The target, a bacterial carrier domain-containing protein, has the sequence: MSVQGVSEIFGRVLRVRDVRAESDFFTLGGDSLLATRVLSAVARDYGVELSFDDFAAAPTPAALAERIASRR

The starting binder, an antibody Fv, has the sequence: VH: EVQLVQSGAEVKKPGSSVKVSCKASGGSFSDYAFSWVRQAPGQGLEWMGVIDRLFDLTDYAQKFQGRVTITADESTSTAYMELSSLRSEDTAVYYCARALDPDGITLLAYWGQGTLVTVSS VL: NFMLTQPHSVSESPGKTVTISCTRSSGSISVYWVQWYQQRPGSAPTTVIYRDDERPSGVPDRFSGSIDSSSNSASLTISGLKTEDEADYYCQSSDVSSPEAVFGGGTKLTVL

Predicted complex (target, then binder):
Amino acid sequence: MSVQGVSEIFGRVLRVRDVRAESDFFTLGGDSLLATRVLSAVARDYGVELSFDDFAAAPTPAALAERIASRR
Amino acid sequence: EVQLVQSGAEVKKPGSSVKVSCKASGGSFSDYAFSWVRQAPGQGLEWMGVIDRLFDLTDYAQKFQGRVTITADESTSTAYMELSSLRSEDTAVYYCARALDPDGITLLAYWGQGTLVTVSS
Amino acid sequence: NFMLTQPHSVSESPGKTVTISCTRSSGSISVYWVQWYQQRPGSAPTTVIYRDDERPSGVPDRFSGSIDSSSNSASLTISGLKTEDEADYYCQSSDVSSPEAVFGGGTKLTVL
């Protein structure tokens, strides 16, 4: 499922290992610029275009994966 | 397979500029970040800066801010690094390196062969 | 800002095992990925380890990477040493606050 895929995207963007389903992107040190890299990767990998507001409301791999699934 | 081929060695006088090229093949050029890293004789690796055309990012190490310009030409799949106001301590091998993933920029996976720039009077 | 500290040199005999350490001065080594690069004399660096412990295609499985949270360090371990392993080795890591690729000072491996 896409939770692991989103976790991997977070890890690539933040340059960290062991991103968990409940890890908060901003708590890990992410910012709005880095969030655009996540959204670009989601568009590329899953074909879903999400807004920053979608991301800010769902800033964990589990929550973002639910948003991706609902839009597919 | 990714290949990065750099321009040939250069000998420069102090105060001049050098522009090193790095032609990429074996992948989508615009999807990946390219960093420039130099190595003075007998010394370690020193990061100079990065260009990431996918996200319109260009950034430089503070040490080189104001003297380095990193650019890219997508039509020729070539990244460039220009260093101005050359001094003898800029004598080094200059490497380009491509990121492993489109989303990340510091996981340097593929390296060019290096370009020796010698600055001498 | 942080630094990565490596021993200046290590040596070992062919067939033996060597470990090269890489200690991070601030921030947790286990949070940010570590890469390892091999540079043979006169050659460009090549990558032997990505993301702490992953080997690129073509890198022998006698090369391995590991992380030790308690000492805030990463290690490159090379078993079954061959004379062709004689090279400089650099660790590299990053911080989310900067696009910089931060390199350790390098370790010269001599195979005697």

Binder residues are marked HC (heavy chain) or LC (light chain) and numbered sequentially along each chain; unmarked residues belong to the target. Every structure and binding effect described here is predicted by computation rather than measured.

The site is rich in arginine, with R12, R37 and R44 on helices and R15 and R17 flanking V16 in a loop. At the outset, CDR-H2 meets R37 and S40, CDR-H3 lies against R12, R15 and R44, and the light chain mainly engages the loop. Each design is made from the best sequence so far, called the parent sequence, and compared with it.

The first design, LC Y32->F + LC V96->F, removes a hydroxyl from a CDR-L1 ring lying against R15 and V16, and enlarges a CDR-L3 valine that contacts L14 and G29 and makes a backbone hydrogen bond with R15. The resulting binder is predicted to be far looser than the parent sequence. No reliable complex emerges, so crowding near L14 and G29 is only a possible explanation.

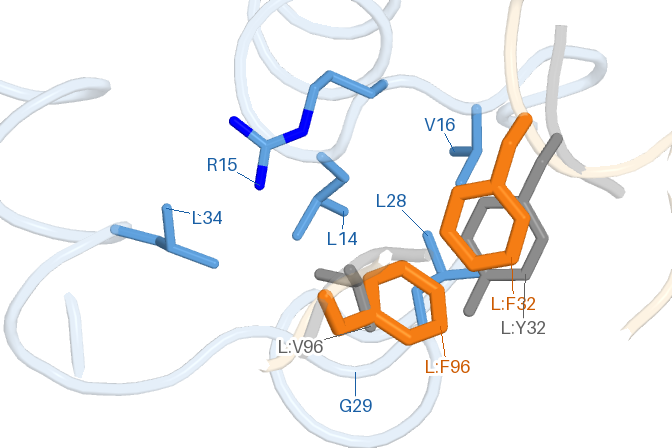
LC V96->F + LC Y32->F is shown near L14, R15, V16 and G29, with old side chains gray, new ones orange and target residues blue. Only one of the repeated predictions is pictured each time, with dashes for its possible hydrogen bonds; the discussion ignores those that don't recur across predictions.

In HC F55->I + LC D52->N, a CDR-H2 ring resting on R37 and S40 becomes a branched side chain, and a CDR-L2 aspartate grazing R17 loses its charge. Computed affinity is far lower than the parent's. The binder cannot be placed with confidence; isoleucine may be a poor substitute for a flat ring against arginine, but neither swap is isolated.

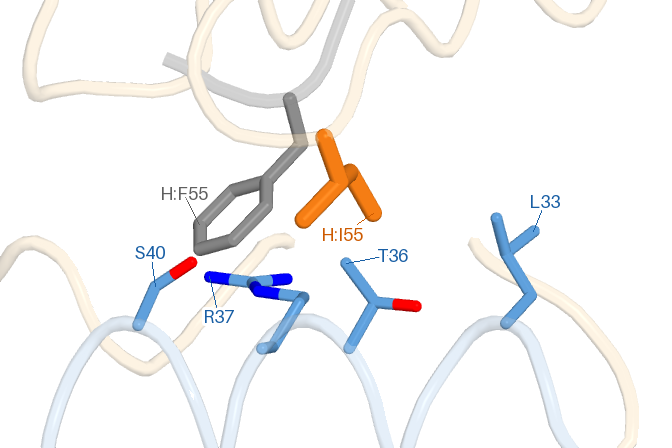
HC F55->I is shown with T36, R37 and S40.

HC D103->Y + HC T106->E + LC S94->Q + LC S98->W alters both third CDRs. HC D103 forms salt bridges with R12 and R44, while the others meet R15: HC T106 by packing, LC S94 marginally and LC S98 through a backbone hydrogen bond. The prediction classes this design as strongly affinity-reducing. Its contacts are uncertain, though removing a carboxylate shared by two arginines is a plausible cost.

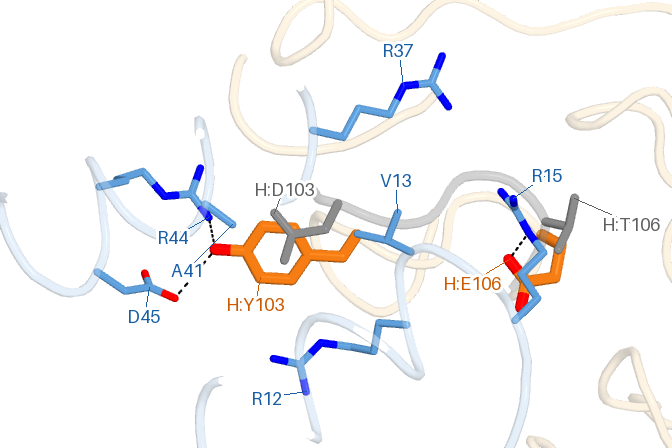
HC D103->Y + HC T106->E is shown with R12, R15 and R44.

HC G104->E gives a side chain to a CDR-H3 glycine that only brushes R12. In short, much better binding is expected, and this design becomes the parent sequence. The glutamate lies against R12, and neighbouring HC I105 gains contact with R37. The benefit belongs to this swap alone and probably reflects added packing; the negative charge may help, but no new salt bridge appears.

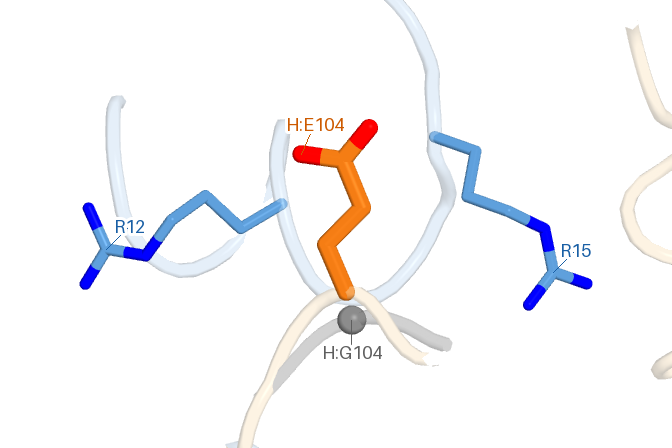
HC G104->E is shown beside R12 and R15.

HC D52->K + HC D103->Y + HC E104->Q + LC R51->S changes four charged residues. HC D52 pairs with R37, HC D103 bridges R12 and R44, HC E104 rests on R12, and LC R51 sits near the like charge of R12. Predicted affinity appears far lower than the parent's. No dependable binding geometry is found, but losing three acids and adding a lysine probably outweighs any repulsion relieved at LC 51.

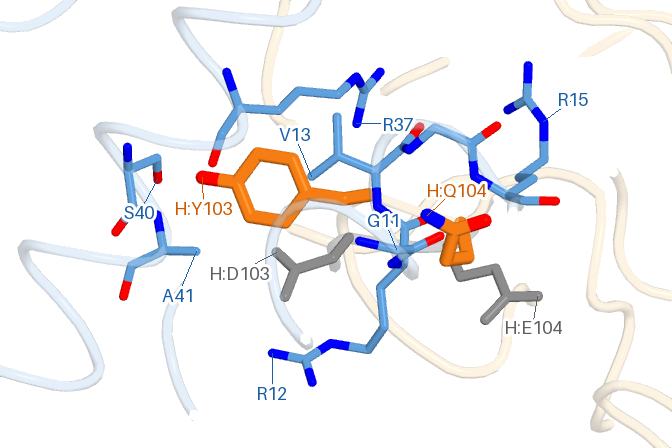
HC D103->Y + HC E104->Q is laid onto the earlier design's pose, near R12, R15 and R37.

HC D103->L + LC S94->V replaces the aspartate bridging R12 and R44, along with a serine that hydrogen-bonds to R15 in this parent. Modelling suggests that the binder loses much of its affinity. Leucine contacts R12, V13 and A41, and valine touches R15, but the old polar interactions vanish. So do the salt bridge from HC D52 to R37 and the packing of HC I105 and HC T106. Nonpolar contact apparently cannot repay these losses.

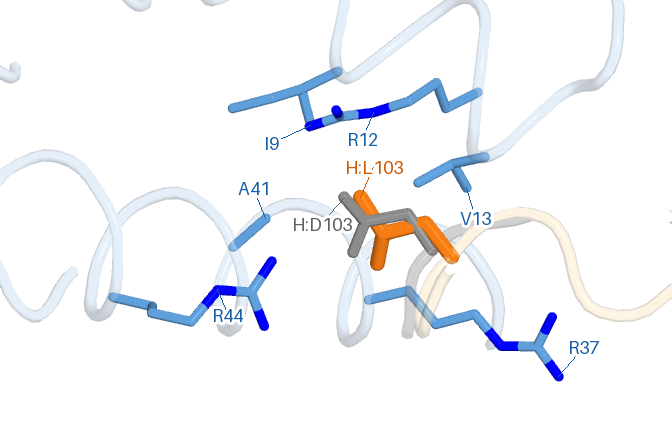
HC D103->L is shown among R12, V13, A41 and R44.

LC S30->G + LC W33->Y + LC R51->E + LC V96->T is confined to the light chain. LC S30 makes a backbone hydrogen bond with R17, and framework residue LC W33 lies along R15 to R17, bonding to the loop's backbone. LC R51 is close to R12, and LC V96 contacts L14 and G29. The resulting binder is predicted to be tighter, and all four swaps carry forward.

Glycine and tyrosine preserve their predecessors' contacts. Glutamate scarcely reaches R12 but removes a like-charge pairing, while threonine keeps valine's packing and adds hydrogen bonds with the L14 backbone and R15. Reduced repulsion and added hydrogen bonding are both plausible contributors.

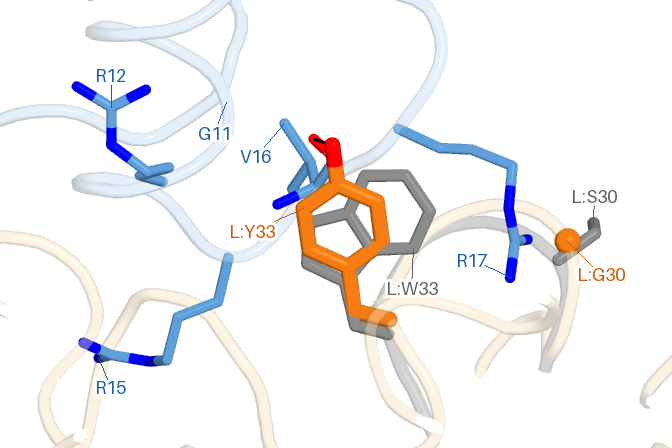
LC W33->Y + LC S30->G is shown along R15, V16 and R17.

LC G30->Y + LC D95->G changes CDR-L1 and CDR-L3 residues that make backbone hydrogen bonds with R17 and R15, respectively. Against the new parent sequence, computed affinity is far lower. There is no trustworthy complex to explain this, although exchanging glycines could reshape the loops that present those bonds.

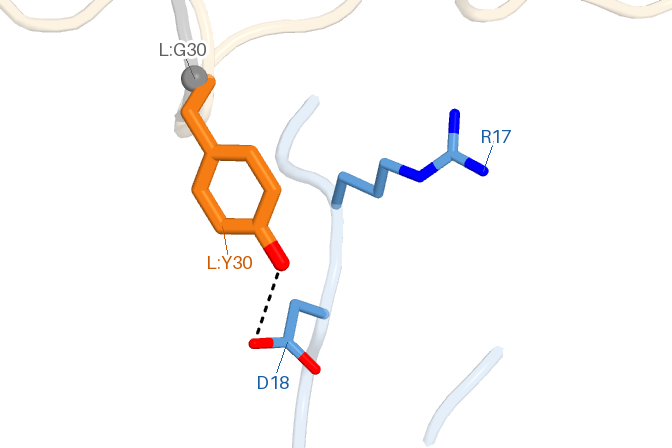
LC G30->Y is shown near R17 and D18.

HC F55->N + LC V31->Q + LC Y33->D + LC S98->D makes the interface more polar. HC F55 rests on R37 and S40, LC V31 and LC Y33 hold the target loop through packing and backbone pairing, and LC S98 bonds to R15. The design is classed as strongly affinity-reducing in the prediction. Its placement is unresolved, but the added acids seemingly cannot replace aromatic and aliphatic packing, even on so basic a surface.

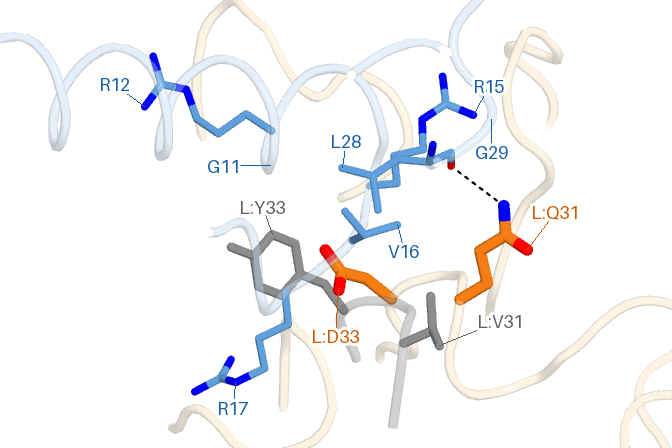
LC Y33->D + LC V31->Q is shown with R15, V16 and R17.

HC L54->R + LC D52->Q replaces a CDR-H2 leucine that skims S40 and a CDR-L2 aspartate now salt-bridged to R17. In brief, better binding is predicted, and the pair enters the parent sequence. Glutamine lies against R17, while the new arginine approaches the like charges of R37 and R44, so the direct contacts do not explain the gain. Shifts elsewhere may contribute: HC F55 reaches T36, HC E104 reaches R15 and LC Y33 reaches G11, although HC I105 leaves R37.

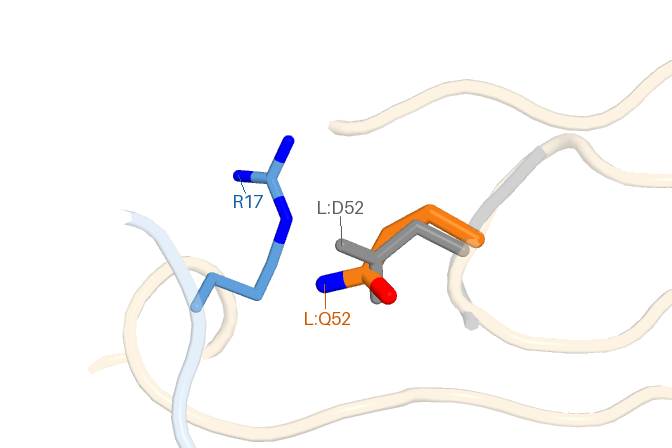
LC D52->Q is shown beside R17.

HC D52->W + HC R54->E + HC F55->Q + HC P102->D reworks the surface facing the helices. HC D52 pairs with R37, HC R54 lies near R37 and R44, HC F55 covers T36, R37 and S40, and HC P102 touches R44. Modelled affinity appears far lower. Tryptophan contacts R37 and the new aspartate pairs with R44, but HC E54 and HC Q55 find no stable partner, and HC E104 and LC Y33 lose some contacts. The new salt bridge probably cannot offset the disruption of CDR-H2.

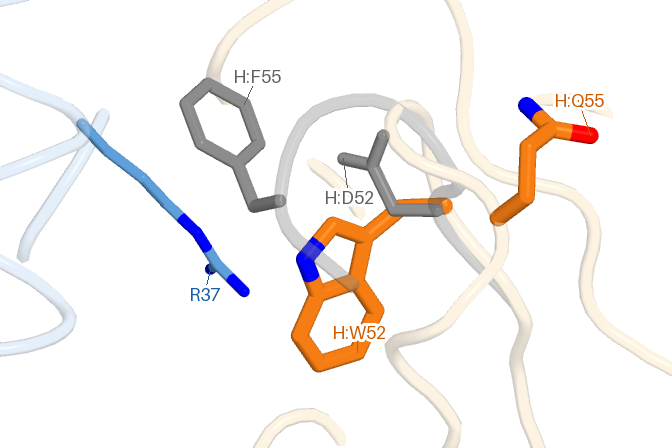
HC F55->Q + HC D52->W is shown near R37, with the old binder laid onto the new pose.

HC D103->E + LC V31->P + LC S94->Y + LC S98->G lengthens the acid that touches V13 and bridges R12 and R44. It also replaces a valine that contacts V16 and pairs backbones with R17, and two serines beside R15. Modelling indicates a large loss of affinity, with no well-defined complex. Proline lacks a backbone hydrogen-bond donor and may disturb pairing with R17, so the glutamate cannot be blamed alone.

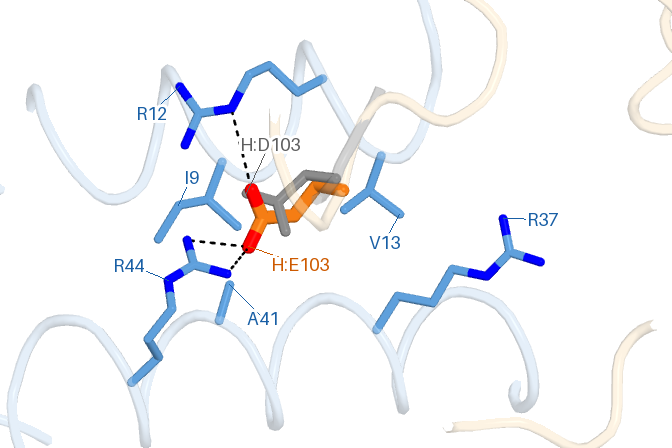
HC D103->E is shown with R12, V13 and R44.

HC E104->W + LC V31->W places tryptophans where glutamate contacts R12 and R15 and where valine meets V16 and the R17 backbone. The resulting binder is predicted to be about as tight as the parent sequence, which is retained. HC W104 keeps contact with R12, and LC W31 preserves backbone pairing while spreading over V16, R17, D18 and L28. That added packing may balance the loss of two R15 contacts, from HC 104 and the LC Y33 backbone.

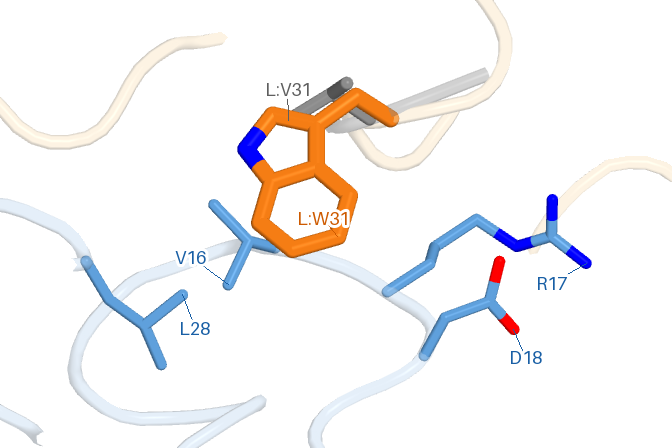
LC V31->W is shown among V16, R17, D18 and L28.

HC A99->S + LC V31->I + LC Y33->W + LC Q52->D changes a CDR-H3 alanine with no lasting target contact, the valine on V16, the tyrosine spanning G11 and the loop, and the glutamine on R17. Computed affinity is similar, and the parent stands. Serine remains uninvolved, isoleucine behaves like valine, and aspartate restores the R17 salt bridge. Tryptophan keeps backbone pairing with R15 but touches less of the target, and HC F55 leaves T36, so small effects may cancel.

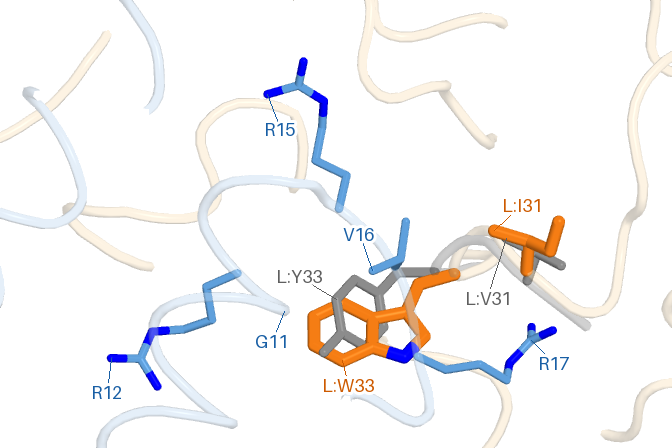
LC Y33->W + LC V31->I is shown with G11, R15, V16 and R17.

HC D103->I + LC S98->G removes the carboxylate between R12 and R44 and trims a serine that makes a backbone hydrogen bond with R15. The predicted classification is strongly affinity-reducing. Glycine keeps that bond, while isoleucine contacts R12, V13 and A41, much as leucine does. LC E51 gains a salt bridge with R12, but HC T106 and LC Y33 lose contacts. The missing aspartate is the likeliest cause.

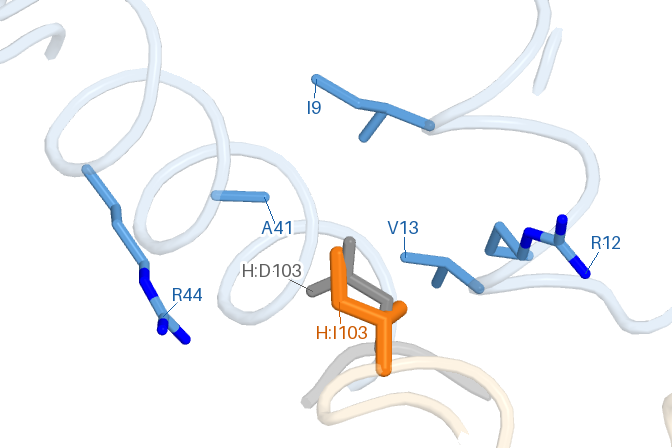
HC D103->I is shown among R12, V13, A41 and R44.

The best design overall combines HC L54->R + HC G104->E + LC S30->G + LC W33->Y + LC R51->E + LC D52->Q + LC V96->T. It has a confidently modelled interface and is predicted to bind far better than the starting Fv.

Its sequence is: VH: EVQLVQSGAEVKKPGSSVKVSCKASGGSFSDYAFSWVRQAPGQGLEWMGVIDRRFDLTDYAQKFQGRVTITADESTSTAYMELSSLRSEDTAVYYCARALDPDEITLLAYWGQGTLVTVSS VL: NFMLTQPHSVSESPGKTVTISCTRSSGSIGVYYVQWYQQRPGSAPTTVIYEQDERPSGVPDRFSGSIDSSSNSASLTISGLKTEDEADYYCQSSDTSSPEAVFGGGTKLTVL

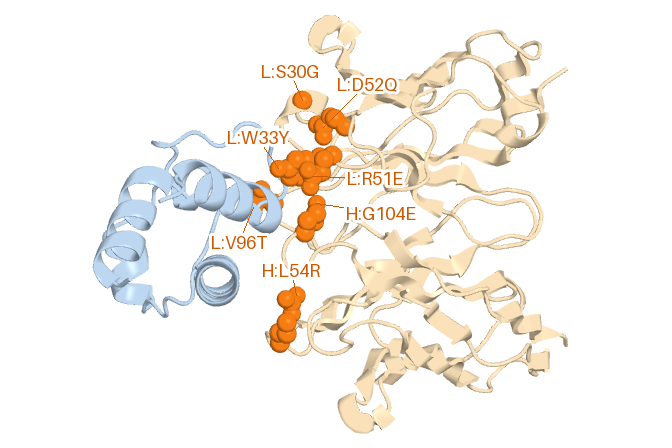
The whole final complex is shown with the target pale blue, the binder pale orange and side chains that differ from the start as orange spheres.

Against the helices, the predictions favor well-placed acids supported by packing: aspartate at HC 103 between R12 and R44, HC D101 beside R12, and HC D52 with aromatic HC F55 at R37. Every design replacing HC D52, HC F55 or HC D103 is predicted to bind far worse, although each contains other swaps. The only isolated predicted gain is glutamate for glycine at HC 104, where packing on R12 may matter more than charge, since tryptophan is tolerated in combination.

Along the loop from R15 to R17, the predictions favor backbone hydrogen bonding, with a hydrophobic residue at LC 31, an aromatic one at LC 33 and a small residue such as threonine at LC 96. Glutamate at LC 51 belongs to a favored combination, as do arginine at HC 54 and glutamine at LC 52. The predictions argue against hydrophobic replacements for HC D103, trading interface rings for small polar groups and, more tentatively, proline at LC 31. On this arginine-rich site, the placement of an acid appears to matter more than the binder's net charge.